# A nanobody on the molybdopterin synthase sulfur carrier subunit

Our starting design is a nanobody that rests against its target, the molybdopterin synthase sulfur carrier subunit from a Vulcanimicrobiota bacterium, using all three CDR loops and part of its framework. Every structure here is predicted, and every effect comes from comparing computed interfaces, with nothing measured.

The target: MRRISSDEAHGFPPDVWYMLEPNMKVTVRFFASHREATGCASYGADVPHGACAADVLSQLCETFPRLQPLAHNAAFAINQTQVAPASPLHDGDELAVLPPMAGG

The starting nanobody: QVQLVESGGGLVQAGGSLRLSCAASGFLSSDTLTRWYRQAPGKEREWVAAIDNGDGSTYYADSVKGRFTISRDNAKNTVYLQMNSLKPEDTAVYYCNVLDFIGGAFGKRYWGQGTQVTVSA

Co-folded model of the target and the binder:
Amino acid sequence: MRRISSDEAHGFPPDVWYMLEPNMKVTVRFFASHREATGCASYGADVPHGACAADVLSQLCETFPRLQPLAHNAAFAINQTQVAPASPLHDGDELAVLPPMAGG
Amino acid sequence: QVQLVESGGGLVQAGGSLRLSCAASGFLSSDTLTRWYRQAPGKEREWVAAIDNGDGSTYYADSVKGRFTISRDNAKNTVYLQMNSLKPEDTAVYYCNVLDFIGGAFGKRYWGQGTQVTVSA
Repeated sequence: MRRISSDEAHGFPPDVWYMLEPNMKVTVRFFASHREATGCASYGADVPHGACAADVLSQLCETFPRLQPLAHNAAFAINQTQVAPASPLHDGDELAVLPPMAGG
Repeated sequence: QVQLVESGGGLVQAGGSLRLSCAASGFLSSDTLTRWYRQAPGKEREWVAAIDNGDGSTYYADSVKGRFTISRDNAKNTVYLQMNSLKPEDTAVYYCNVLDFIGGAFGKRYWGQGTQVTVSA
């Protein structure tokens, strides 16, 4: 069953990225609430070439539905350097999914 | 409602050039990642190039590095793919994809309908 966002109710597949053939392997690290939602600290993901951190999170939300409420505010690090959600991954990278940057 | 329209495809001889455009209608934020994909007959869709509107960074698949250049005209809300030194293996339908981070890190994704590029020997 397809989950449809409030803006995407009209049958377009708004997130078909994950349907591309995977050709990279990345190691995903989960912390805090993300680790609790997935039940794991580390997860091997197969992702398509050209995937960014946001794409990987979107694919992970399909595998781990309890991540979905946490996804909109996630921060990311690639190989221990904090990056924007648009930052691309390369084969063998480590992607950390971090809690949001809180100001209070 | 955001819609993406690709244009600029056509028939070209090997060694020639084409410039593809991806024009967006509707509202997109300034925080977007625009990507080009292509799909040849009987093959899976593959990534070609990307441009991050936020910091201007560009990225290319190895098969097109040095031949293709992705760029953006912010005033026209249009992303271009300049394709030089075209080869028959570049023949495909080229698709534009936009990832808009307006709602946060998860983003919203849009696809165009594609434009045909045919490179004859």

Numbering runs sequentially along each chain, with no antibody scheme. In CDR1, L33 lies against target C52 and A86, and R35 forms a salt bridge with target D55. Y59 of CDR2 rests on target P88. CDR3 contributes F101, A105, F106 and R109, while framework residues Y37, E44, R45 and W47 cover target W17, L20, E21, H49 and G50. This design is the current lead as we begin.

## The loops around target D55 and P88

What happens if we swap L to P at position 33 and R to L at position 109? The leucine touches target C52 and A86, and the arginine pairs with target D55 and hydrogen-bonds to the backbone of A54.

Predicted binding is greatly reduced, and the nanobody cannot be placed with confidence. Leucine cannot form a salt bridge, and proline may distort CDR1, so either swap could be responsible.

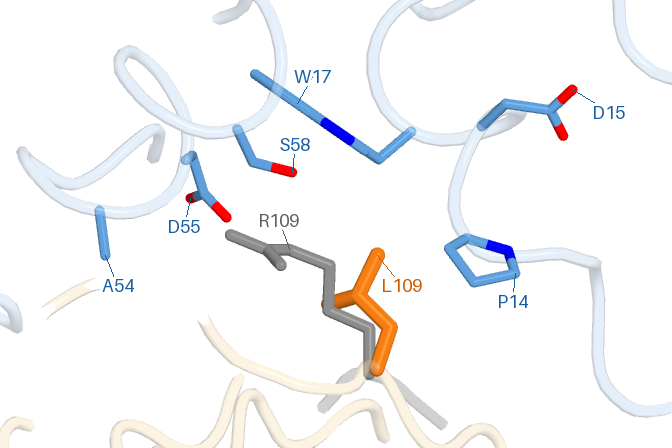
R to L at position 109 near target W17, A54 and D55, with the old side chain gray, the new one orange and target residues blue. These views use one predicted model apiece and draw its polar contacts as dashes; some don't hold up in repeat predictions, and the text doesn't count them.

What about D to I at position 52 with Y to H at position 110? The aspartate only grazes target A86, and the tyrosine has no consistent partner on the target.

This candidate comes out far behind in the prediction, with no reliable pose. The contacts do not explain why.

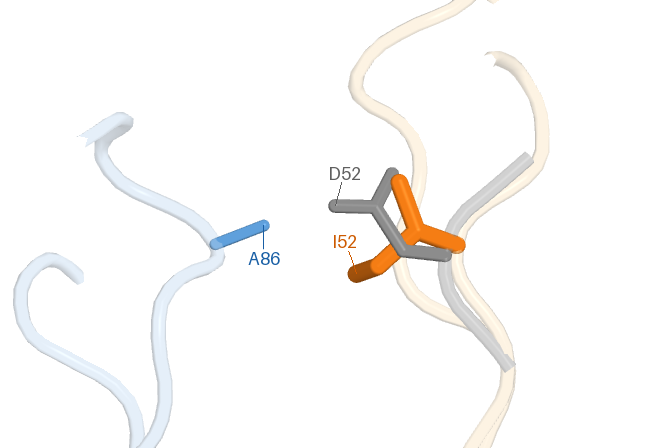
D to I at position 52, beside target A86.

How does Y to R at position 59 fare, replacing the ring that rests on target P88?

Computed binding goes up, and this candidate becomes the current lead. Arginine still lies against P88, but the pose shifts: binder F106 gains target L57, and binder E44 stops pressing on target E21. The long, flexible side chain may preserve the packing while letting the nanobody settle more comfortably.

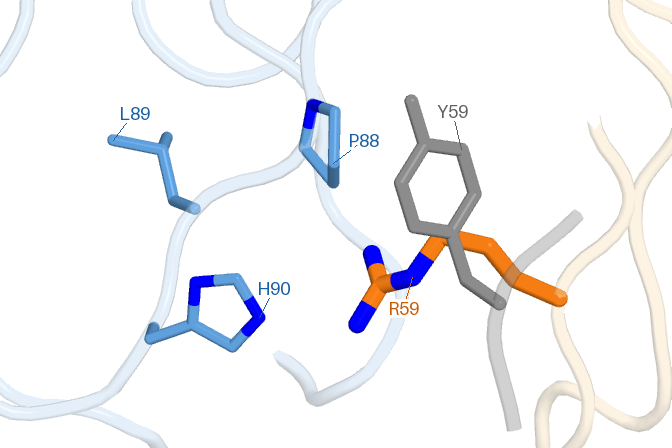
Y to R at position 59, with target P88, L89 and H90.

Suppose we swap R to K at position 59, over target P88, and G to R at position 104, which brushes target H72. What would you expect?

Computed binding goes down sharply, and the placement becomes uncertain. Keeping a positive charge at 59 is not enough in this pair. Lysine may be a poor substitute, or arginine may crowd CDR3 where glycine leaves room.

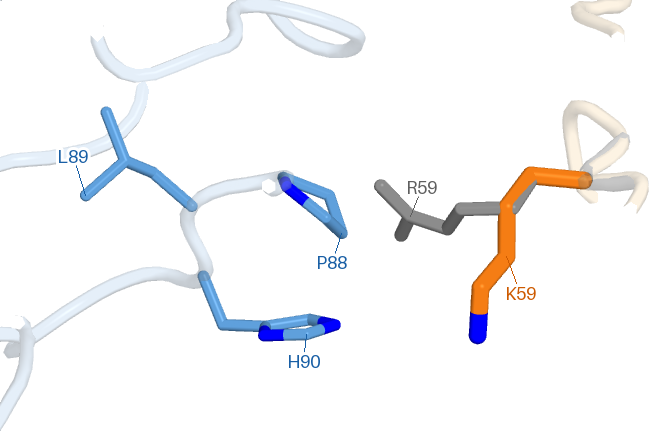
R to K at position 59, alongside target P88, L89 and H90.

## CDR3 near target H72, and the neighboring loops

Where do R to I at position 59 and F to L at position 106 take us? The arginine meets target P88, while the phenylalanine spreads across target L57, S58, C61, A71 and H72.

They leave us far behind in the prediction, without a trustworthy pose. Branched isoleucine may sit badly on P88, or leucine may fit the ring's site poorly, and this pair cannot tell us which.

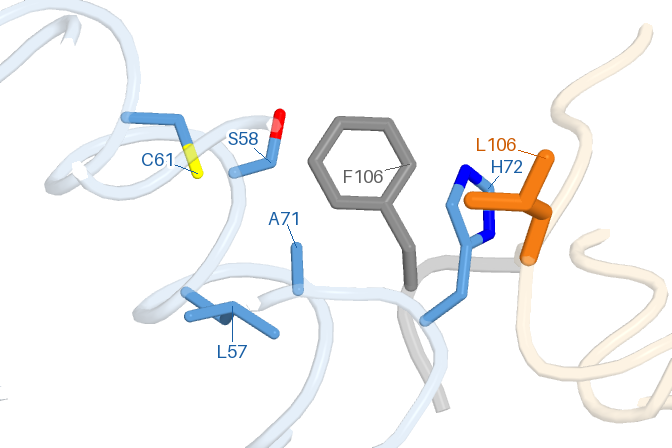
F to L at position 106, among target L57, S58, C61, A71 and H72.

What follows from G to S at position 104 and A to M at position 105? The glycine skims target H72. The alanine makes a backbone-to-backbone hydrogen bond with H72 and nestles against target F76 and P85.

Predicted binding is much reduced. S104 holds no steady contact, and M105 touches H72 and F76 but lacks the hydrogen bond. The shifted pose also puts binder E44 near the like-charged target E21. Plausibly, the added bulk pushes the two backbones apart.

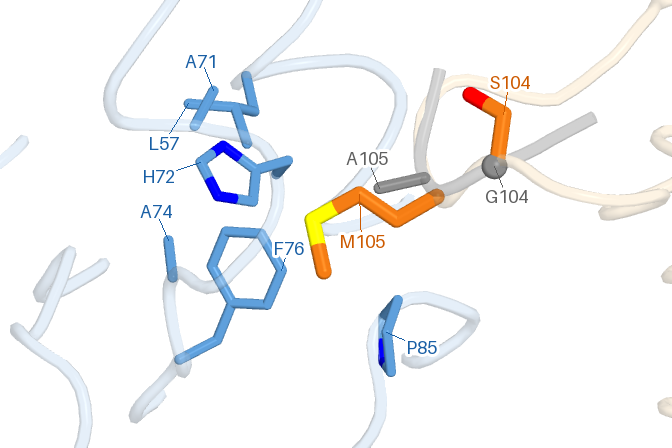
G to S at position 104 and A to M at position 105, near target H72, F76 and P85.

And if we combine L to V at position 33, against target C52 and A86, with R to I at position 59, against target P88?

Computed binding drops steeply, and no dependable arrangement emerges. Both new side chains branch close to the backbone and have less reach, which may loosen the packing at either site.

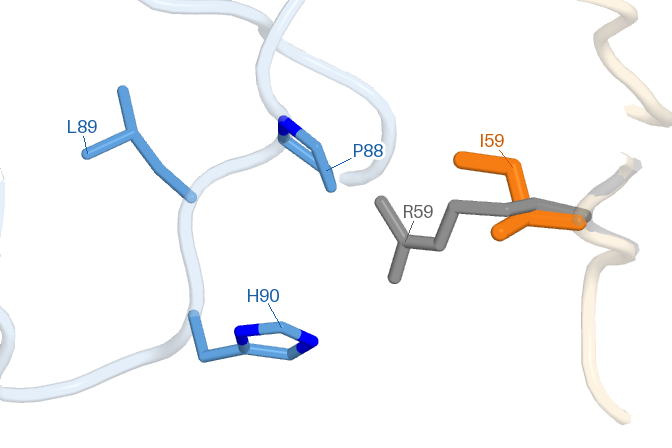
R to I at position 59, next to target P88, L89 and H90.

What do you make of D to N at position 52 with F to V at position 106? The aspartate just reaches target A86, and the phenylalanine covers target L57, S58, C61, A71 and H72.

This candidate comes out ahead in the prediction, and both swaps join R59 in the current lead. N52 still grazes A86, while V106 keeps L57, S58 and A71. As the pose shifts, binder R35 gains a hydrogen bond to the target's G50 backbone, E44 returns to target E21, A105 trades target P85 for A74, and R109 loses its bond to target A54. A smaller side chain may allow better seating, though removing the charge at 52 could matter as much.

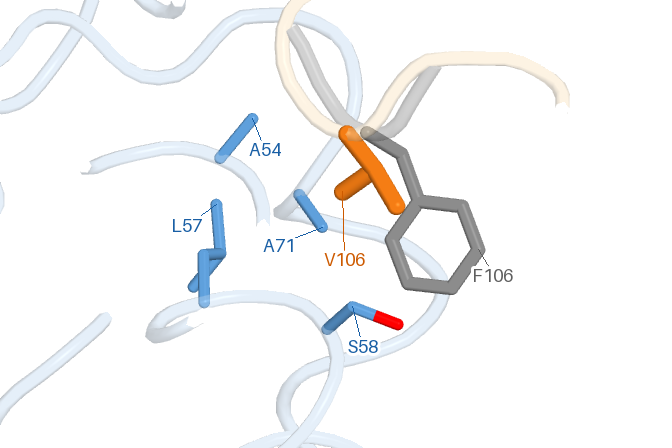
F to V at position 106, with target A54, L57, S58 and A71.

How about L to H at position 99 and A to L at position 105? L99 lightly touches target C52, A54 and D55, and A105 now lies against target A74 and F76 while bonding to H72.

Predicted binding is heavily reduced, and the pose is unresolved. Histidine may be too polar for its surroundings, or leucine too large for the alanine's space.

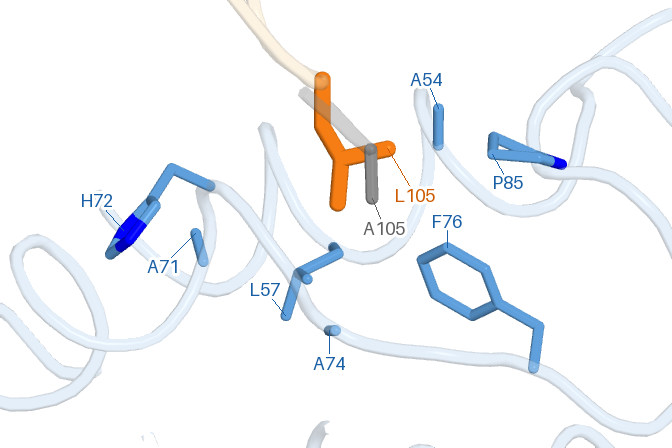
A to L at position 105, facing target H72, A74 and F76.

Which way does the prediction move with F to M at position 101 and G to H at position 104? The ring sits on target A54, P85 and A86, and the glycine is at the fringe of target H72.

Computed binding goes down a long way, leaving no convincing placement. Flexible methionine may cover that nonpolar patch less well, or histidine may strain the loop.

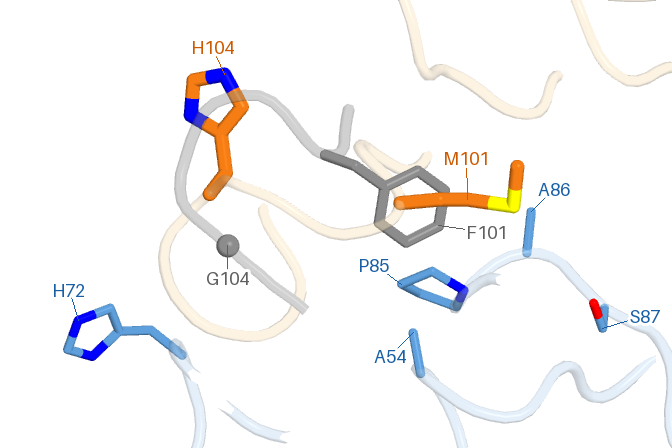
F to M at position 101 and G to H at position 104, with target A54, H72, P85 and A86.

## CDR2 and the contacts with target H90 and D55

What does G to R at position 54 do, given that this binder glycine has no regular contact with the target?

Predicted binding is essentially unchanged, so the current lead stays. The arginine finds no lasting partner either, probably because it remains out in the solvent.

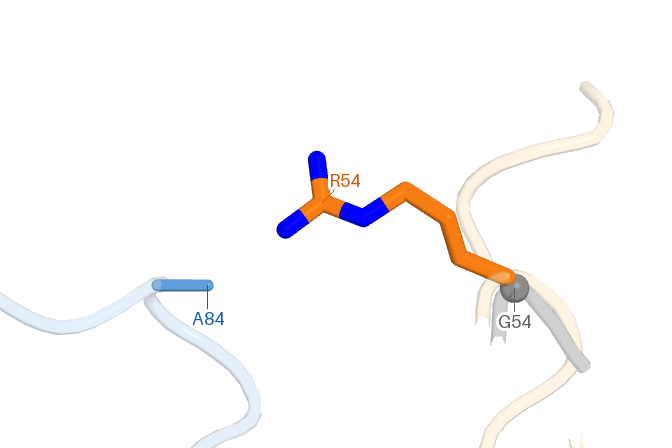
G to R at position 54, with target A84.

What if we swap R to S at position 59 and R to N at position 109? In the current lead, R59 rests on target P88 and hydrogen-bonds to H90, while R109 lies against target W17 and forms a salt bridge with D55.

The candidate falls far behind in the prediction. Neither new residue keeps a steady contact, and in the shifted pose binder E44 leaves target E21 and V106 leaves target S58. Both replacements are probably too short to span the gap.

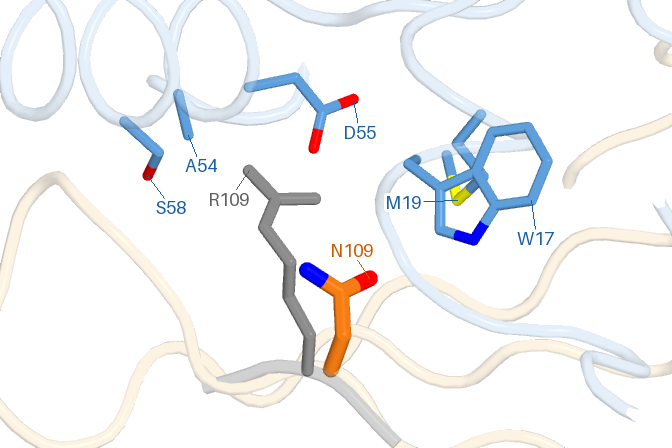
R to N at position 109, near target W17, A54 and D55.

How do R to Y at position 59 and R to K at position 109 compare, when the old residues hold target P88 and H90, and W17 and D55, respectively?

Computed binding goes far down from the current lead. Y59 touches target A86 and P88 without bonding to H90, and K109 makes no stable contact. The pose moves, costing contacts with target H49, G50 and A71. Arginine's broad, hydrogen-bonding tip may matter beyond its charge, although neither swap is isolated here.

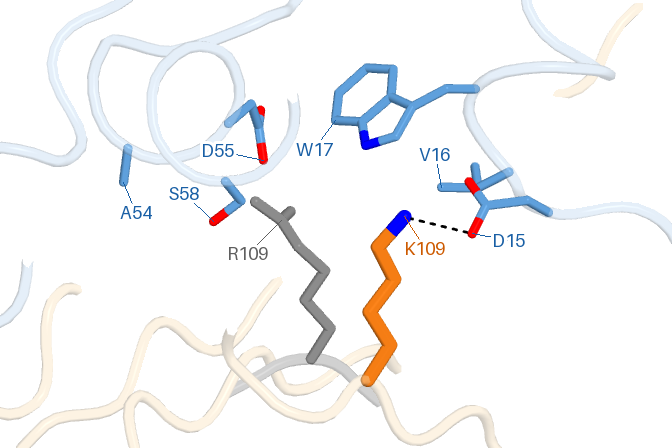
R to K at position 109, near target W17, D55 and S58.

## Along CDR3, and across to CDR1 and CDR2

What would you predict for F to L at position 101, on target A54, P85 and A86, together with G to Q at position 104, at the edge of target H72?

The two designs come out about level in the prediction, and the current lead is kept. L101 retains P85 and A86, and Q104 brushes H72 and P85. Apparently neither the ring nor the glycine is indispensable, at least in this combination.

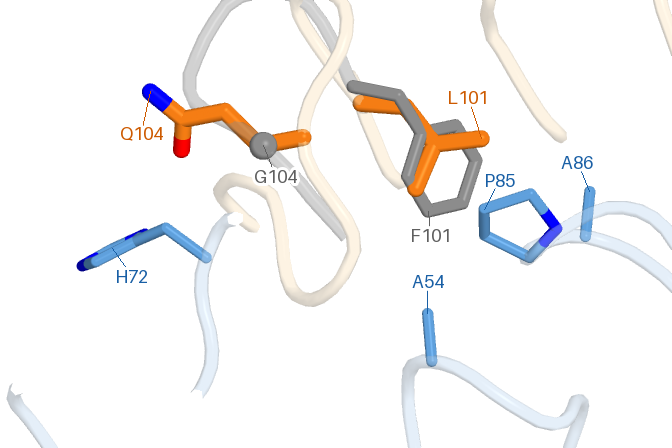
F to L at position 101 and G to Q at position 104, with target A54, H72, P85 and A86.

What comes of pairing L to V at position 33 with A to L at position 105? L33 contacts target C52 and A86, and A105 bonds to target H72 beside A74 and F76.

Predicted binding is strongly reduced, with no clear docking position. Each swap has already appeared in another pair that fares badly, so both are suspect: valine perhaps for its short reach, leucine for its bulk.

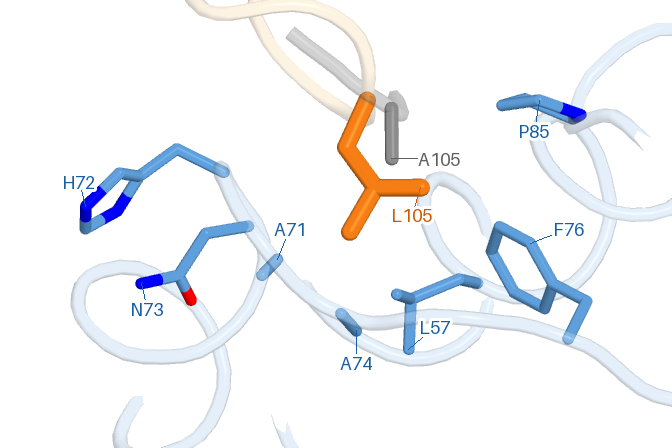
A to L at position 105, among target A71, H72, A74 and F76.

Where do we land with G to P at position 107 and K to N at position 108, where neither old residue steadily touches the target?

Predicted binding is improved, and both swaps pass into the current lead. P107 now rests on target A54, N108 stays free of contacts, and binder V106 lets go of target L57 and S58. Proline may stiffen the loop while adding a nonpolar contact, but the swap at 108 could also contribute.

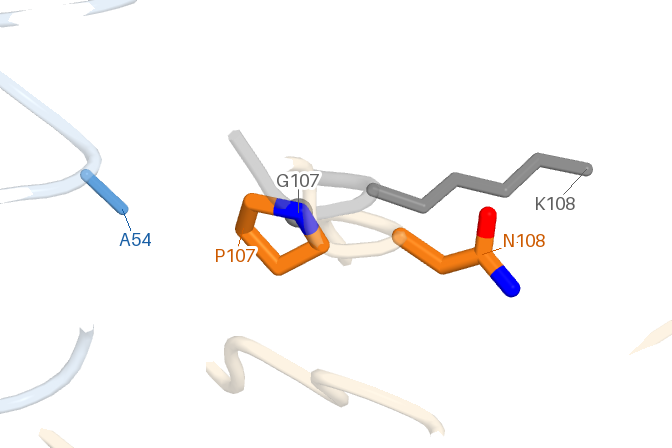
G to P at position 107 and K to N at position 108, with target A54.

How does the interface respond to L to G at position 33 and R to T at position 59? The leucine covers target C52 and A86, and the arginine lies along target P88 and H90, hydrogen-bonding to the latter.

Computed binding goes down by a wide margin. G33 scarcely reaches A86, and T59 keeps only P88. Binder R35 also loses its bond to target G50, and Y37 comes off target W17. The smaller side chains probably leave gaps that loosen neighboring contacts.

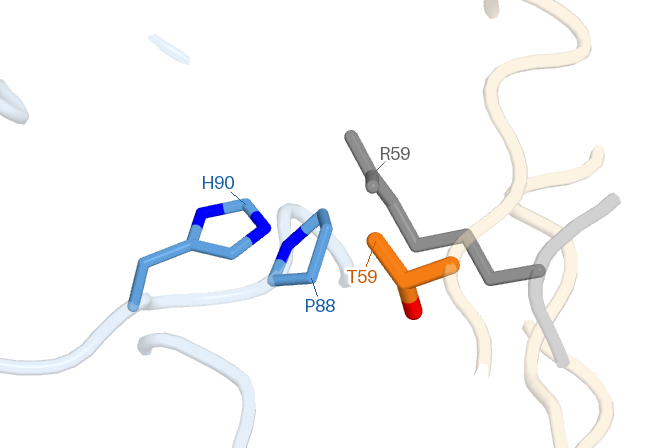
R to T at position 59, beside target P88 and H90.

What about L to F at position 33 alone, on the same patch of target C52 and A86?

It comes out far behind in the prediction. F33 keeps both partners and binder A105 gains target P85, but Y37 loses target W17. This single swap shows that position 33 is sensitive in itself, perhaps because the larger ring disturbs the fit nearby.

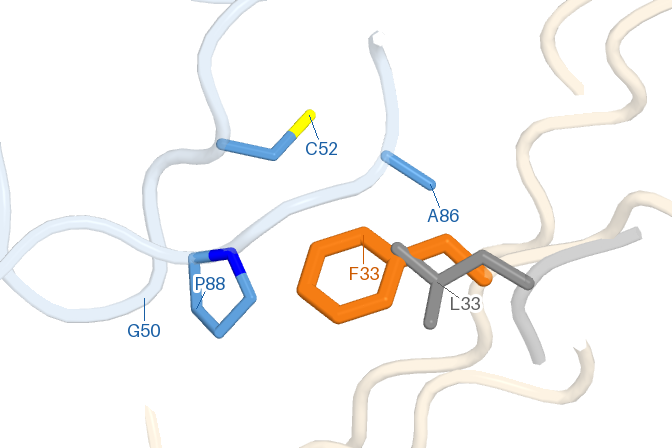
L to F at position 33, with target G50, C52, A86 and P88.

What is the effect of R to I at position 59 with A to M at position 105? The arginine engages target P88 and H90, and the alanine engages target H72, A74 and F76.

Predicted binding is sharply reduced, and the complex has no well-defined pose. Isoleucine's side chain cannot hydrogen-bond to H90, and methionine may again obstruct the backbone pairing with H72.

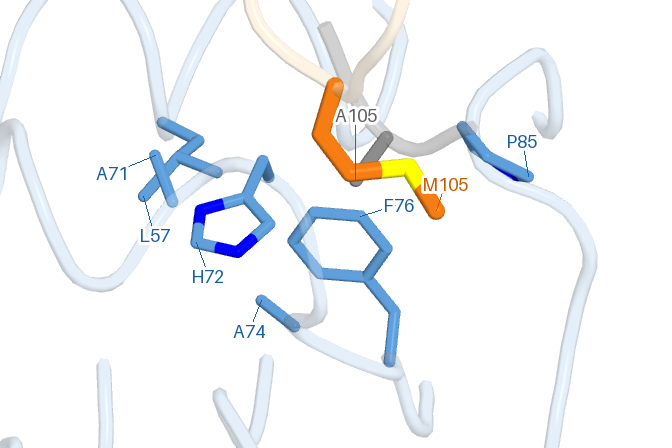
A to M at position 105, facing target H72, A74 and F76.

## The whole interface

The best design overall carries five swaps: D to N at position 52, Y to R at position 59, F to V at position 106, G to P at position 107 and K to N at position 108. Its predicted binding is greatly improved over the start, and its interface is modelled with confidence.

Its sequence: QVQLVESGGGLVQAGGSLRLSCAASGFLSSDTLTRWYRQAPGKEREWVAAINNGDGSTRYADSVKGRFTISRDNAKNTVYLQMNSLKPEDTAVYYCNVLDFIGGAVPNRYWGQGTQVTVSA

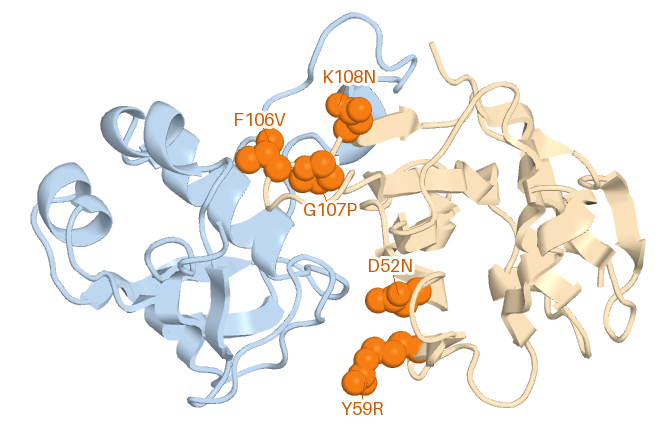
The final complex, with the target pale blue, the binder pale orange and the side chains that differ from the start as orange spheres.

So what does this target want from a binder? The predictions favor arginine at 59, lying along target P88 and bonding to H90, and arginines at 35 and 109 paired with target D55. They favor leucine at 33 for target C52 and A86, and a small alanine at 105, where the backbone meets target H72. Position 101 suits phenylalanine, or leucine when accompanied by Q104, against target P85 and A86. Compact V106 and P107 are favored near target A71 and A54, each with its companion swap, N52 and N108 respectively. R35 and the framework contacts are never varied, so their value is inferred from the structures alone.

The predictions most directly discourage phenylalanine at 33. With less certainty, because the swaps come in pairs, they also discourage shrinking L33, enlarging A105, and replacing R59 or R109, even with lysine.